# Minibinder design against a Deferribacter metallo-beta-lactamase domain-containing protein

Target sequence: MAKLTVLGSGSVVQYEGRGSASYLLEIDDKKIVLDCGFYLLERLEQKGVMADEIDYIFVSHKHPDHFMGLIHFLFARKNKRVYSDKPVTIFGFKGLKEYIESFKNILGKWIEPDIEIHIIEDEERDFGIFSYKLFKTKHTDESVGIVLNFNDKKLVYTSDTEYFEELIEIVNNADLLIAECGKLKGEDFEGHMFYDEVLEIAVNSNISTLLFSHFYPETDKFYIDAKDYNFKIFKARDLMTLNI

Starting binder sequence: MRELTPEEVEYYIDYIEMMDPESLAREGQGILDVAPPGEGQTLVLVVLKNPDDPSDYRVYLIEEYPR

Predicted complex (target, then binder):
């Protein structure tokens, strides 16, 4: 049994109460966070999930609206009255370990909880209950999206990216595509997609469900006629929870 | 916000069935931002009438996107 909770459907900017990028994927008894937006812990609490219940954390890139919730998580986990010592595995882009270490140079012991932390930068790994493969995105030098495989299901999370045609093959046969929709048509905003580009990927990739997310002001205000498509289409909203 | 008729709710059933029943029962309601077959893109609120029965719900239209 697997389910996905949107922890943050927005971007770095204030917009209609949307938190910044974060998703909770639950596969059987394991909890995986995909990106660490600014409100990570608050959104987890709203869904009844404590920080020490998280088994895995994926970080797609260095931008603060995908990362800084991790710093909050690390500081919070120092509180041994509230949280257990349960290990956590953090994985993602090349340079993730060095990036975390750079924050430790400034914040010191505050973000060094006395817990077992595994940091993994492998482009693919099999953890048993799920496996993943990272793919380079067109956003920052280090930015990656992720393909997850579990329970005969395929989930693709684009993270942030502009359109590139290889996304069609990467996404092929996904049961769920979580795709960013961070710009308006014709907007000169590098490293993001508008909704027609996301739909082009979806229609050519034989997917089952499309979840648009990572909205900036007005980028969620498009119309889609569902009868034109053979897959389910959602626009992400904070705290929305879907079975996969 | 307007309550959907039973006929209108039929278009949302497949989407509502994807909602997590544990979350819906715990919270009593949930939102969907979807484009169901035969309807335009809509933001709806699904509200349980009975928290012990996730199939016993009403659906309310919050916002309808123009074509």

All structures and binding effects described here come from computational predictions of the complex, not from measurements.

## The first helix and first strand

The mutant p.Asp14Ser/p.Met18Ile/p.Glu27Pro/p.Gln41Ser is expected to reduce affinity greatly relative to the starting design, which remains the incumbent. In that design, binder Met18 in the first helix rests against target Thr209, Lys232 and Phe234, while binder Glu27 forms a salt bridge with target Lys47. The mutant cannot be placed reliably on the target. Proline may disrupt the second helix, and branched isoleucine may fit less well than flexible methionine, but neither effect is isolated.

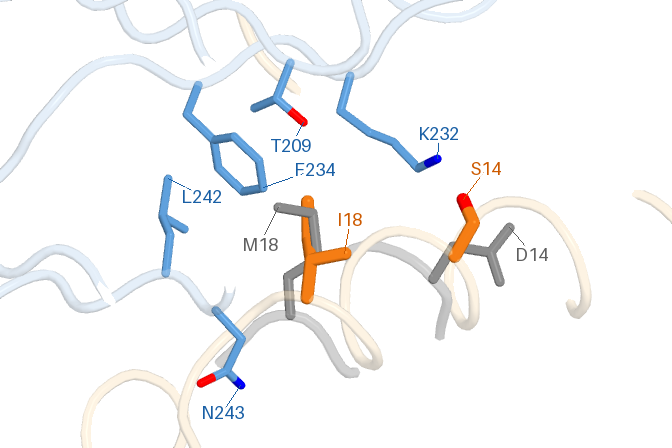
Binder p.Met18Ile/p.Asp14Ser near target Thr209, Lys232 and Phe234, with old side chains gray, new ones orange and target residues blue. Only one of the repeated predictions is pictured each time, with dashes for its possible hydrogen bonds; only those that persist from model to model count as bonds in the text.

With p.Tyr15Pro/p.Glu27Val/p.Ala35Met/p.Pro37Arg, predicted affinity falls sharply. The incumbent sets Tyr15 against target Lys232 and Phe234, and Ala35 against target Ala226, whereas the mutant has no dependable binding mode. Proline at position 15 removes an aromatic surface and probably distorts the first helix. Losing the charge at 27 or adding bulk at 35 could also contribute.

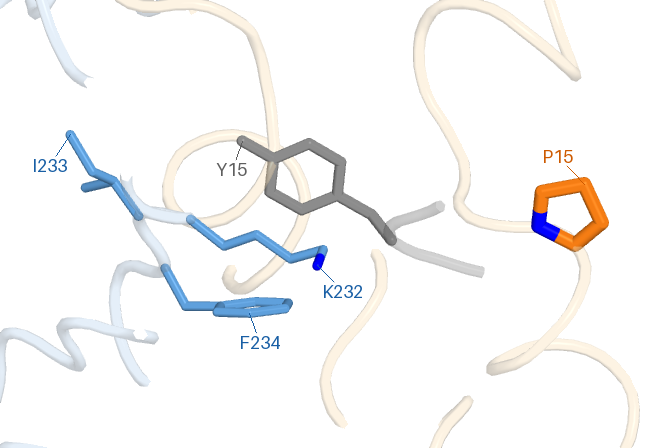
Binder p.Tyr15Pro, overlaid on the incumbent's pose, beside target Lys232, Ile233 and Phe234.

The first-strand pair p.Ile31Met/p.Asp33Gln is computed to be strongly unfavorable. Both original residues engage target Arg237, Ile31 through packing and Asp33 through a salt bridge, and Asp33 also shares a backbone hydrogen bond with target Lys235. The mutant's position is uncertain, but neutral glutamine cannot supply the ion pair, a plausible cause of the loss.

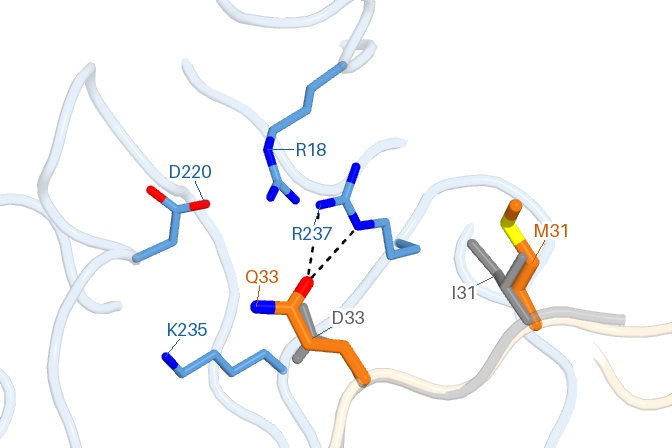
Binder p.Ile31Met/p.Asp33Gln with target Asp220, Lys235 and Arg237.

For p.Asp14Glu/p.Pro36Ile, predicted affinity rises greatly, and this mutant becomes the incumbent. Binder Asp14 only grazes target Lys232, while glutamate, one methylene longer, lies against it. Ile36 has as little contact with target Ala226 as proline does, although it restores a backbone NH and generally suits a strand better. Elsewhere, binder Gln41 gains contact with target Tyr223, and binder Asp20 loses a backbone hydrogen bond to target Thr241. Either longer reach or better strand geometry could explain the gain.

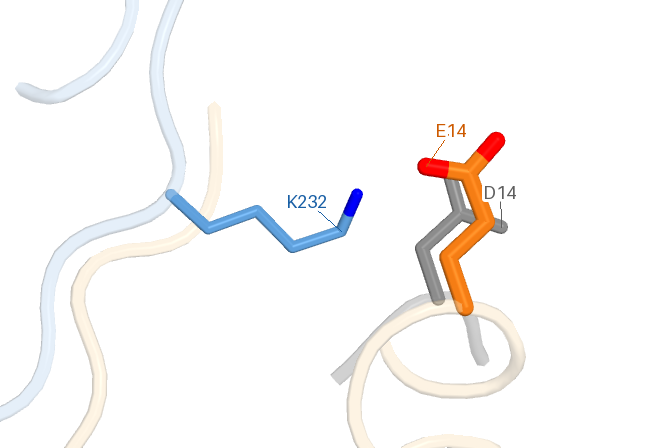
Binder p.Asp14Glu beside target Lys232.

## The second strand and its surroundings

The mutant p.Ser23Asp/p.Gln41Phe is expected to enhance affinity, and both substitutions are carried forward. On the binder's second strand, Gln41 meets target Tyr223 and Lys235, whereas Phe41 nestles among target Phe212, Phe222, Ile224, Ile233, Phe234 and Lys235. An aromatic ring appears well suited to this largely hydrophobic pocket. In the second helix, Asp23 replaces serine's marginal contacts with a salt bridge to target Lys3 and a hydrogen bond to target Thr241, so both sites may contribute.

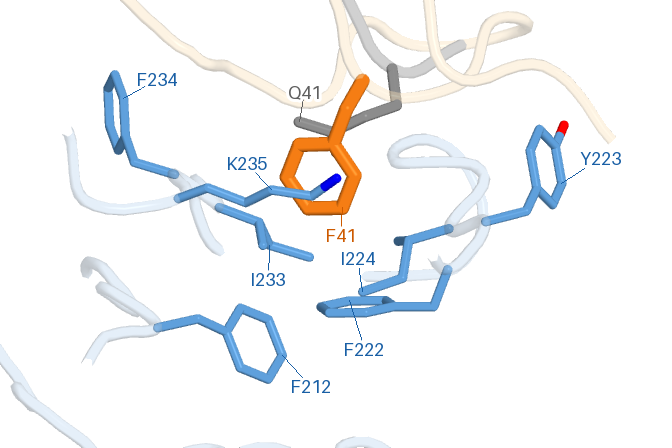
Binder p.Gln41Phe among target Phe212, Phe222, Ile224 and Ile233.

Predicted affinity drops steeply with p.Val34Ala/p.Glu39Arg. Binder Val34 leans on target Phe234, while Glu39 only skims target Tyr223 and Asp225. No reliable complex emerges for the mutant. Trimming valine may uncover part of the target's aromatic ring, although the charge reversal at 39 cannot be excluded as a cause.

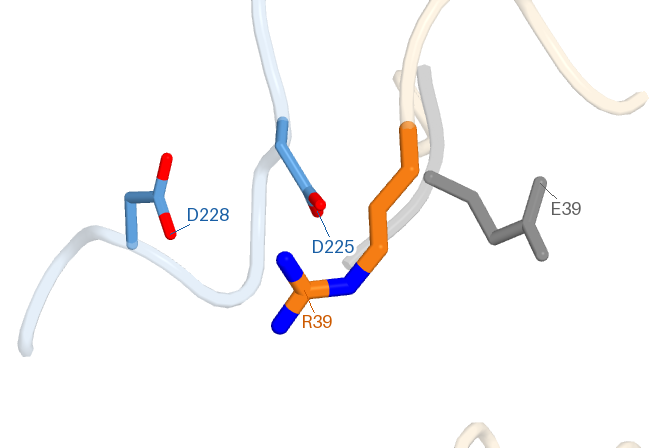
Binder p.Glu39Arg with target Asp225 and Asp228.

The combination p.Glu14Asp/p.Glu39Gln/p.Phe41Gln/p.Pro66Lys is computed to be unfavorable. Binder Gln41 leaves the hydrophobic pocket for target Tyr223 and Lys235, Asp14 draws back from target Lys232, and the backbone of binder Gly38 loses its hydrogen bond to target Asp225. Positions 39 and 66 make little contact before or after, so the reversions at 14 and 41 are the likelier causes.

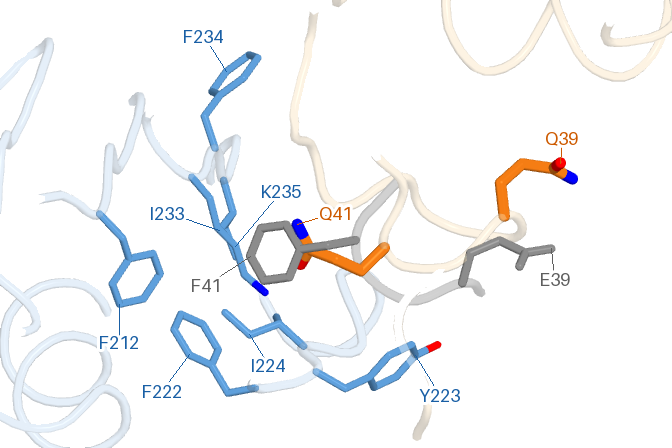
Binder p.Glu39Gln/p.Phe41Gln near target Phe212, Phe222, Tyr223 and Lys235.

With p.Glu39Gly/p.Lys49Ala, predicted affinity is essentially unchanged, and the incumbent stays. Binder position 39 remains at the fringe of the interface, and loop position 49 has no lasting target contact with either side chain. Backbone hydrogen bonds appear from binder Ile36 to target Ala226 and from binder Gly38 to target Tyr223. These may be offset as binder Ile31 and Pro37 lose contact with target Met240 and Ala226, respectively.

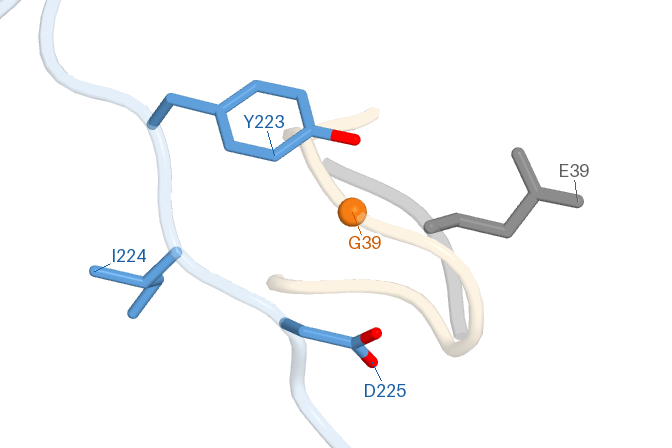
Binder p.Glu39Gly near target Tyr223, Ile224 and Asp225, with the incumbent overlaid on the mutant's pose.

The mutant p.Met18Ala/p.Gly38Asp/p.Glu39Ser/p.Gly40Asp is expected to reduce affinity severely. It has no well-defined placement, so explanations rest on the incumbent. Alanine probably cannot reproduce the contact of binder Met18 with target Lys232 and Phe234. Replacing both glycines may also strain the turn into the second strand and bring negative charge toward target Asp225.

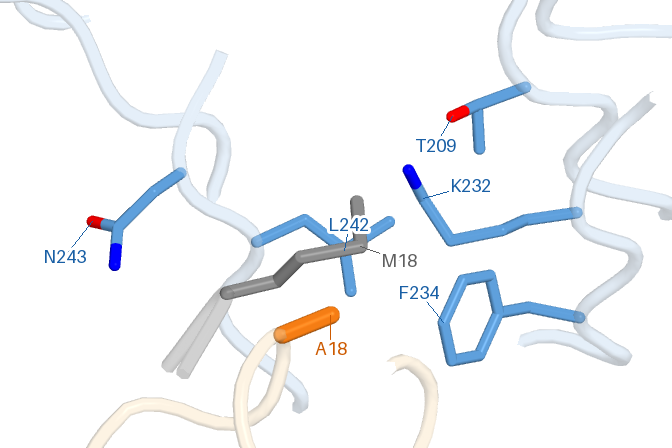
Binder p.Met18Ala with target Thr209, Lys232, Phe234 and Asn243.

## The loop and helix facing target Lys3

The set p.Tyr11Leu/p.Asp20Pro/p.Glu39Gly/p.Lys49Ala is computed to be favorable and becomes the incumbent. In the loop between the binder's helices, Asp20 pairs with target Lys3. Proline gives up that salt bridge but fits against target Lys3, Thr241, Leu242 and Asn243, while binder Glu22 takes up an ion pair with the lysine. Binder Tyr15 also gains a hydrogen bond to the backbone of target Ile233. Since the substitutions at 39 and 49 are neutral as a pair, Pro20 is the likeliest contributor, though Leu11 could act indirectly without a lasting target contact.

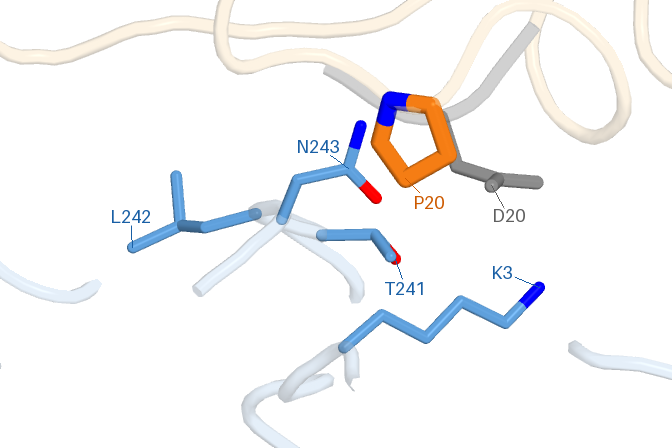
Binder p.Asp20Pro beside target Lys3, Thr241, Leu242 and Asn243.

For p.Glu14Asp/p.Pro20Asp/p.Val34Ile/p.Leu48Pro, predicted affinity falls by a wide margin. Shortening binder Glu14 breaks the salt bridge it now makes with target Lys232. Asp20 pairs with target Lys3 but lacks proline's broader contact, while Ile34 still meets target Phe234. Position 48 lies off the interface, yet proline there may destabilize the binder's second strand.

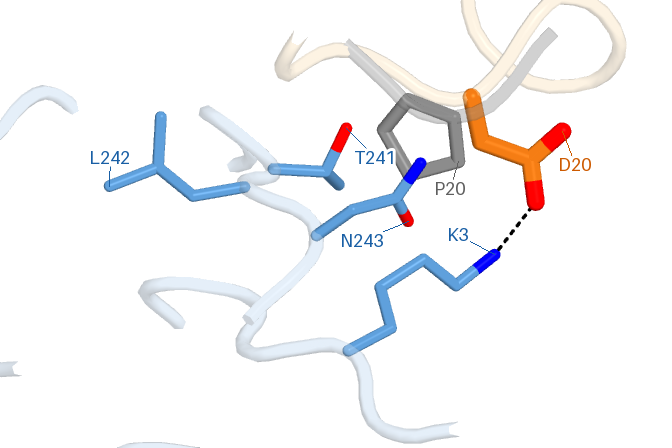
Binder p.Pro20Asp with target Lys3, Thr241, Leu242 and Asn243.

The pair p.Pro20Asp/p.Asp23Val is expected to reduce affinity. Binder Asp20 again trades proline's packing for a salt bridge to target Lys3, but Val23 cannot pair with that lysine, and binder Glu22 loses its bridge too. The decline is smaller than in the preceding mutant, suggesting that the shared reversion at 20 explains only part of that larger loss.

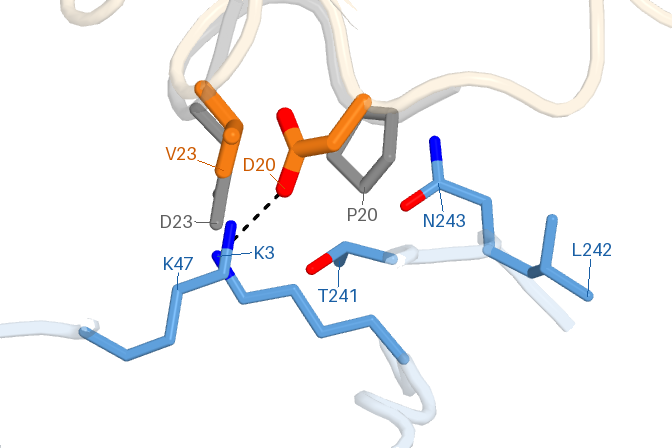
Binder p.Pro20Asp/p.Asp23Val near target Lys3, Lys47 and Thr241.

The mutant p.Glu14Met/p.Glu22Asp/p.Glu27His/p.Gly39Ser is computed to be highly unfavorable. Binder Glu14, Glu22 and Glu27 form salt bridges with target Lys232, Lys3 and Lys47, respectively, and none survives, although His27 still lies against Lys47. Asp22 keeps its charge but seems too short to reach. Near Ser39, binder Ile36 loses its backbone hydrogen bond to target Ala226. Weaker charge pairing is a likely part of the explanation.

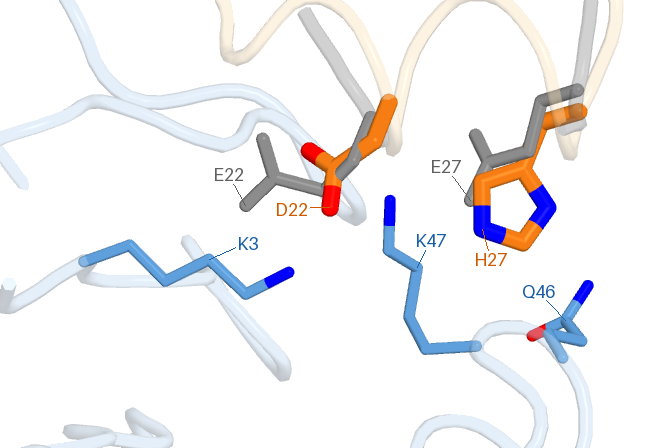
Binder p.Glu22Asp/p.Glu27His with target Lys3, Gln46 and Lys47.

## The hydrophobic pocket and target Phe234

With p.Gly38Glu/p.Gly40Met/p.Phe41Glu/p.Leu43Met, predicted affinity falls drastically. The incumbent fills the pocket with Phe41 and sets Leu43 against target Arg237, while the mutant yields no trustworthy arrangement. Burying a carboxylate among nonpolar side chains would be costly, and replacing the glycines may again hinder the turn.

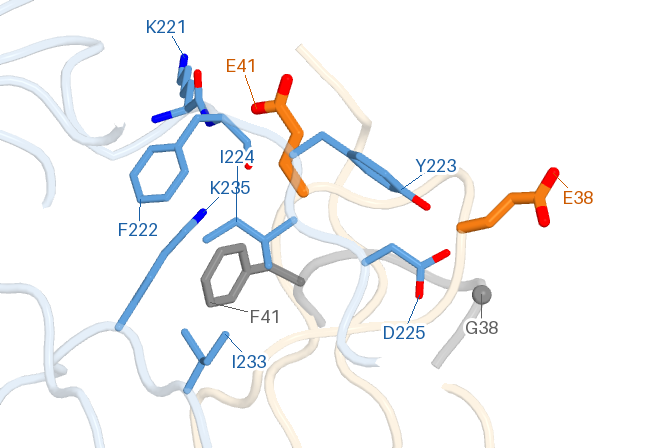
Binder p.Gly38Glu/p.Phe41Glu, overlaid on the incumbent's pose, near target Phe222, Ile224, Asp225 and Ile233.

The substitutions p.Tyr15Glu/p.Arg67Ile are expected to reduce affinity greatly. Binder Glu15 still touches target Phe234 but loses tyrosine's contact with target Lys232 and its hydrogen bond to the Ile233 backbone. At the binder's C terminus, Ile67 only brushes target Tyr223, against which arginine rests. Either loss may matter, and placing an acid near a lysine produces no salt bridge here.

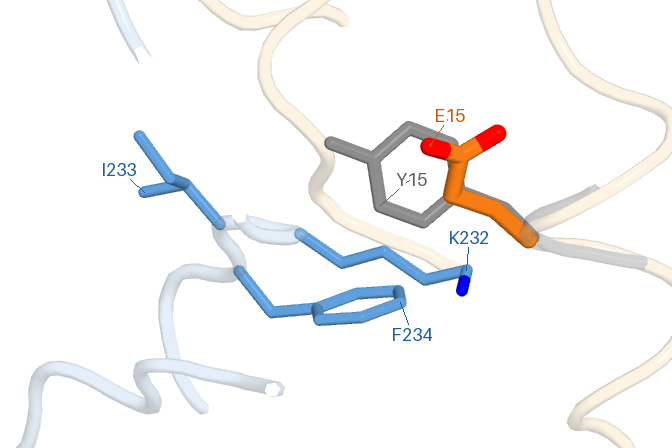
Binder p.Tyr15Glu beside target Lys232, Ile233 and Phe234.

For p.Ala35Ile/p.Gly39Ala, the computed effect is strongly unfavorable. Binder Ile35 keeps alanine's contacts with target Ile224 and Ile233 and adds Phe222 and Lys235, while Ala39 makes no persistent contact. However, binder Phe41 parts from target Phe212, and binder Tyr15 and Ile36 lose their hydrogen bonds to the target backbone. The larger residue at 35 may crowd the pocket, gaining contacts at its neighbors' expense.

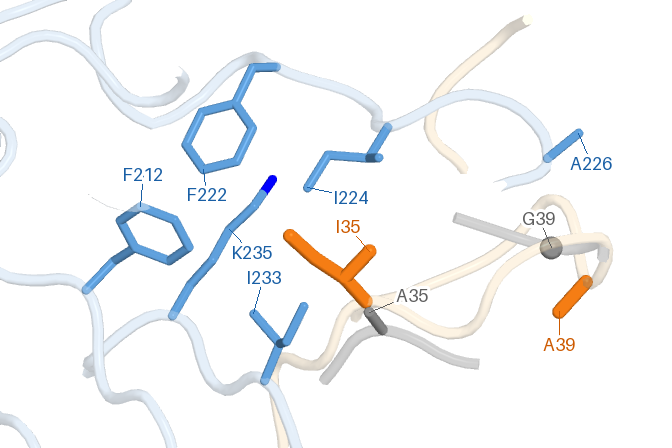
Binder p.Ala35Ile/p.Gly39Ala with target Phe212, Phe222, Ile224 and Ile233.

## The charged surfaces at target Lys3 and Arg237

Predicted affinity falls with p.Asp23Arg/p.Leu43Val. Binder Arg23 exchanges aspartate's salt bridge to target Lys3 for one to target Glu26, but also brings positive charge close to target Lys47. The shorter Val43 scarcely reaches target Arg237, and binder Ile31 loses contact with target Arg237 and Met240. Both repulsion and looser packing could be responsible.

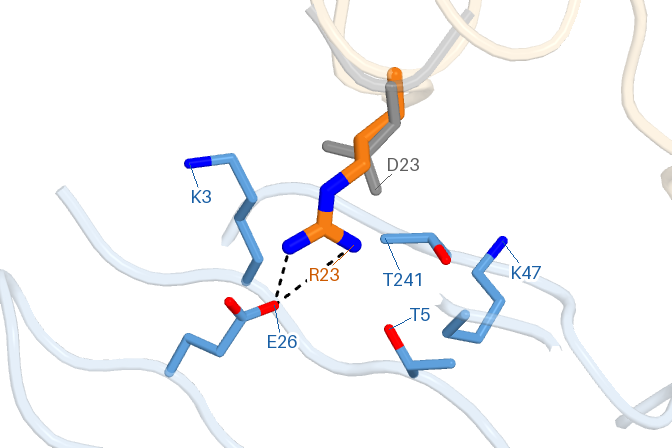
Binder p.Asp23Arg near target Lys3, Glu26 and Lys47.

The mutant p.Asp33Pro/p.Glu63Leu is expected to reduce affinity sharply. Binder Asp33 on the first strand and Glu63 on the third both form salt bridges with target Arg237, and neither replacement can do so. Pro33 retains the backbone hydrogen bond to target Lys235 and adds contact with target Met240, which suggests that extra nonpolar contact does not compensate for the missing charges.

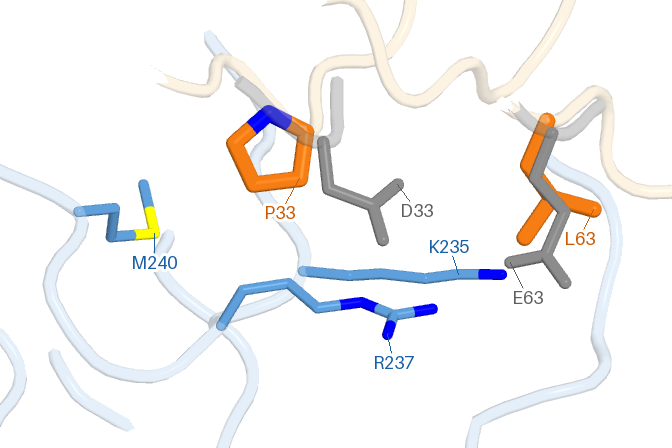
Binder p.Asp33Pro/p.Glu63Leu with target Lys235, Arg237 and Met240.

## The whole interface

The best design overall is p.Tyr11Leu/p.Asp14Glu/p.Asp20Pro/p.Ser23Asp/p.Pro36Ile/p.Glu39Gly/p.Gln41Phe/p.Lys49Ala. Its interface is modelled with confidence, and its predicted affinity is far above that of the starting design.

Final binder sequence: MRELTPEEVELYIEYIEMMPPEDLAREGQGILDVAIPGGGFTLVLVVLANPDDPSDYRVYLIEEYPR

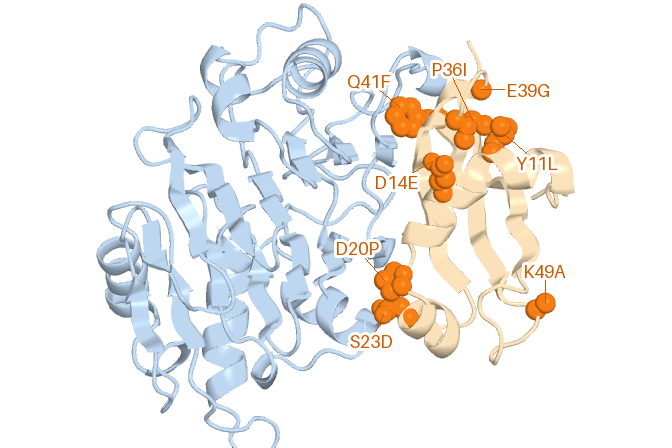
The final complex, with the target pale blue, the binder pale orange and side chains that differ from the start as orange spheres.

The predictions favor a binder with a closely fitted hydrophobic center. Phe41 occupies the pocket lined by target Phe212, Phe222, Ile224 and Ile233, with a small alanine beside it at 35. Binder Tyr15, Met18 and Val34 cover target Phe234, and Pro20 lies along the target strand from Thr241 to Asn243. Backbone hydrogen bonds at binder positions 33, 35 and 36 hold the first strand against the target.

Around this center, the predictions favor acids long enough to reach the target's basic residues: Glu14 for Lys232, Glu22 and Asp23 for Lys3, Glu27 for Lys47, and Asp33 and Glu63 for Arg237. Binder Ile31 and Leu43 add nonpolar contact with that arginine.

They disfavor polar residues at 41, bulk at 35, loss or reversal of these negative charges, replacement of Gly38 and Gly40, and new prolines within helices or strands. Because every mutant combines substitutions, each preference for an individual position remains an inference.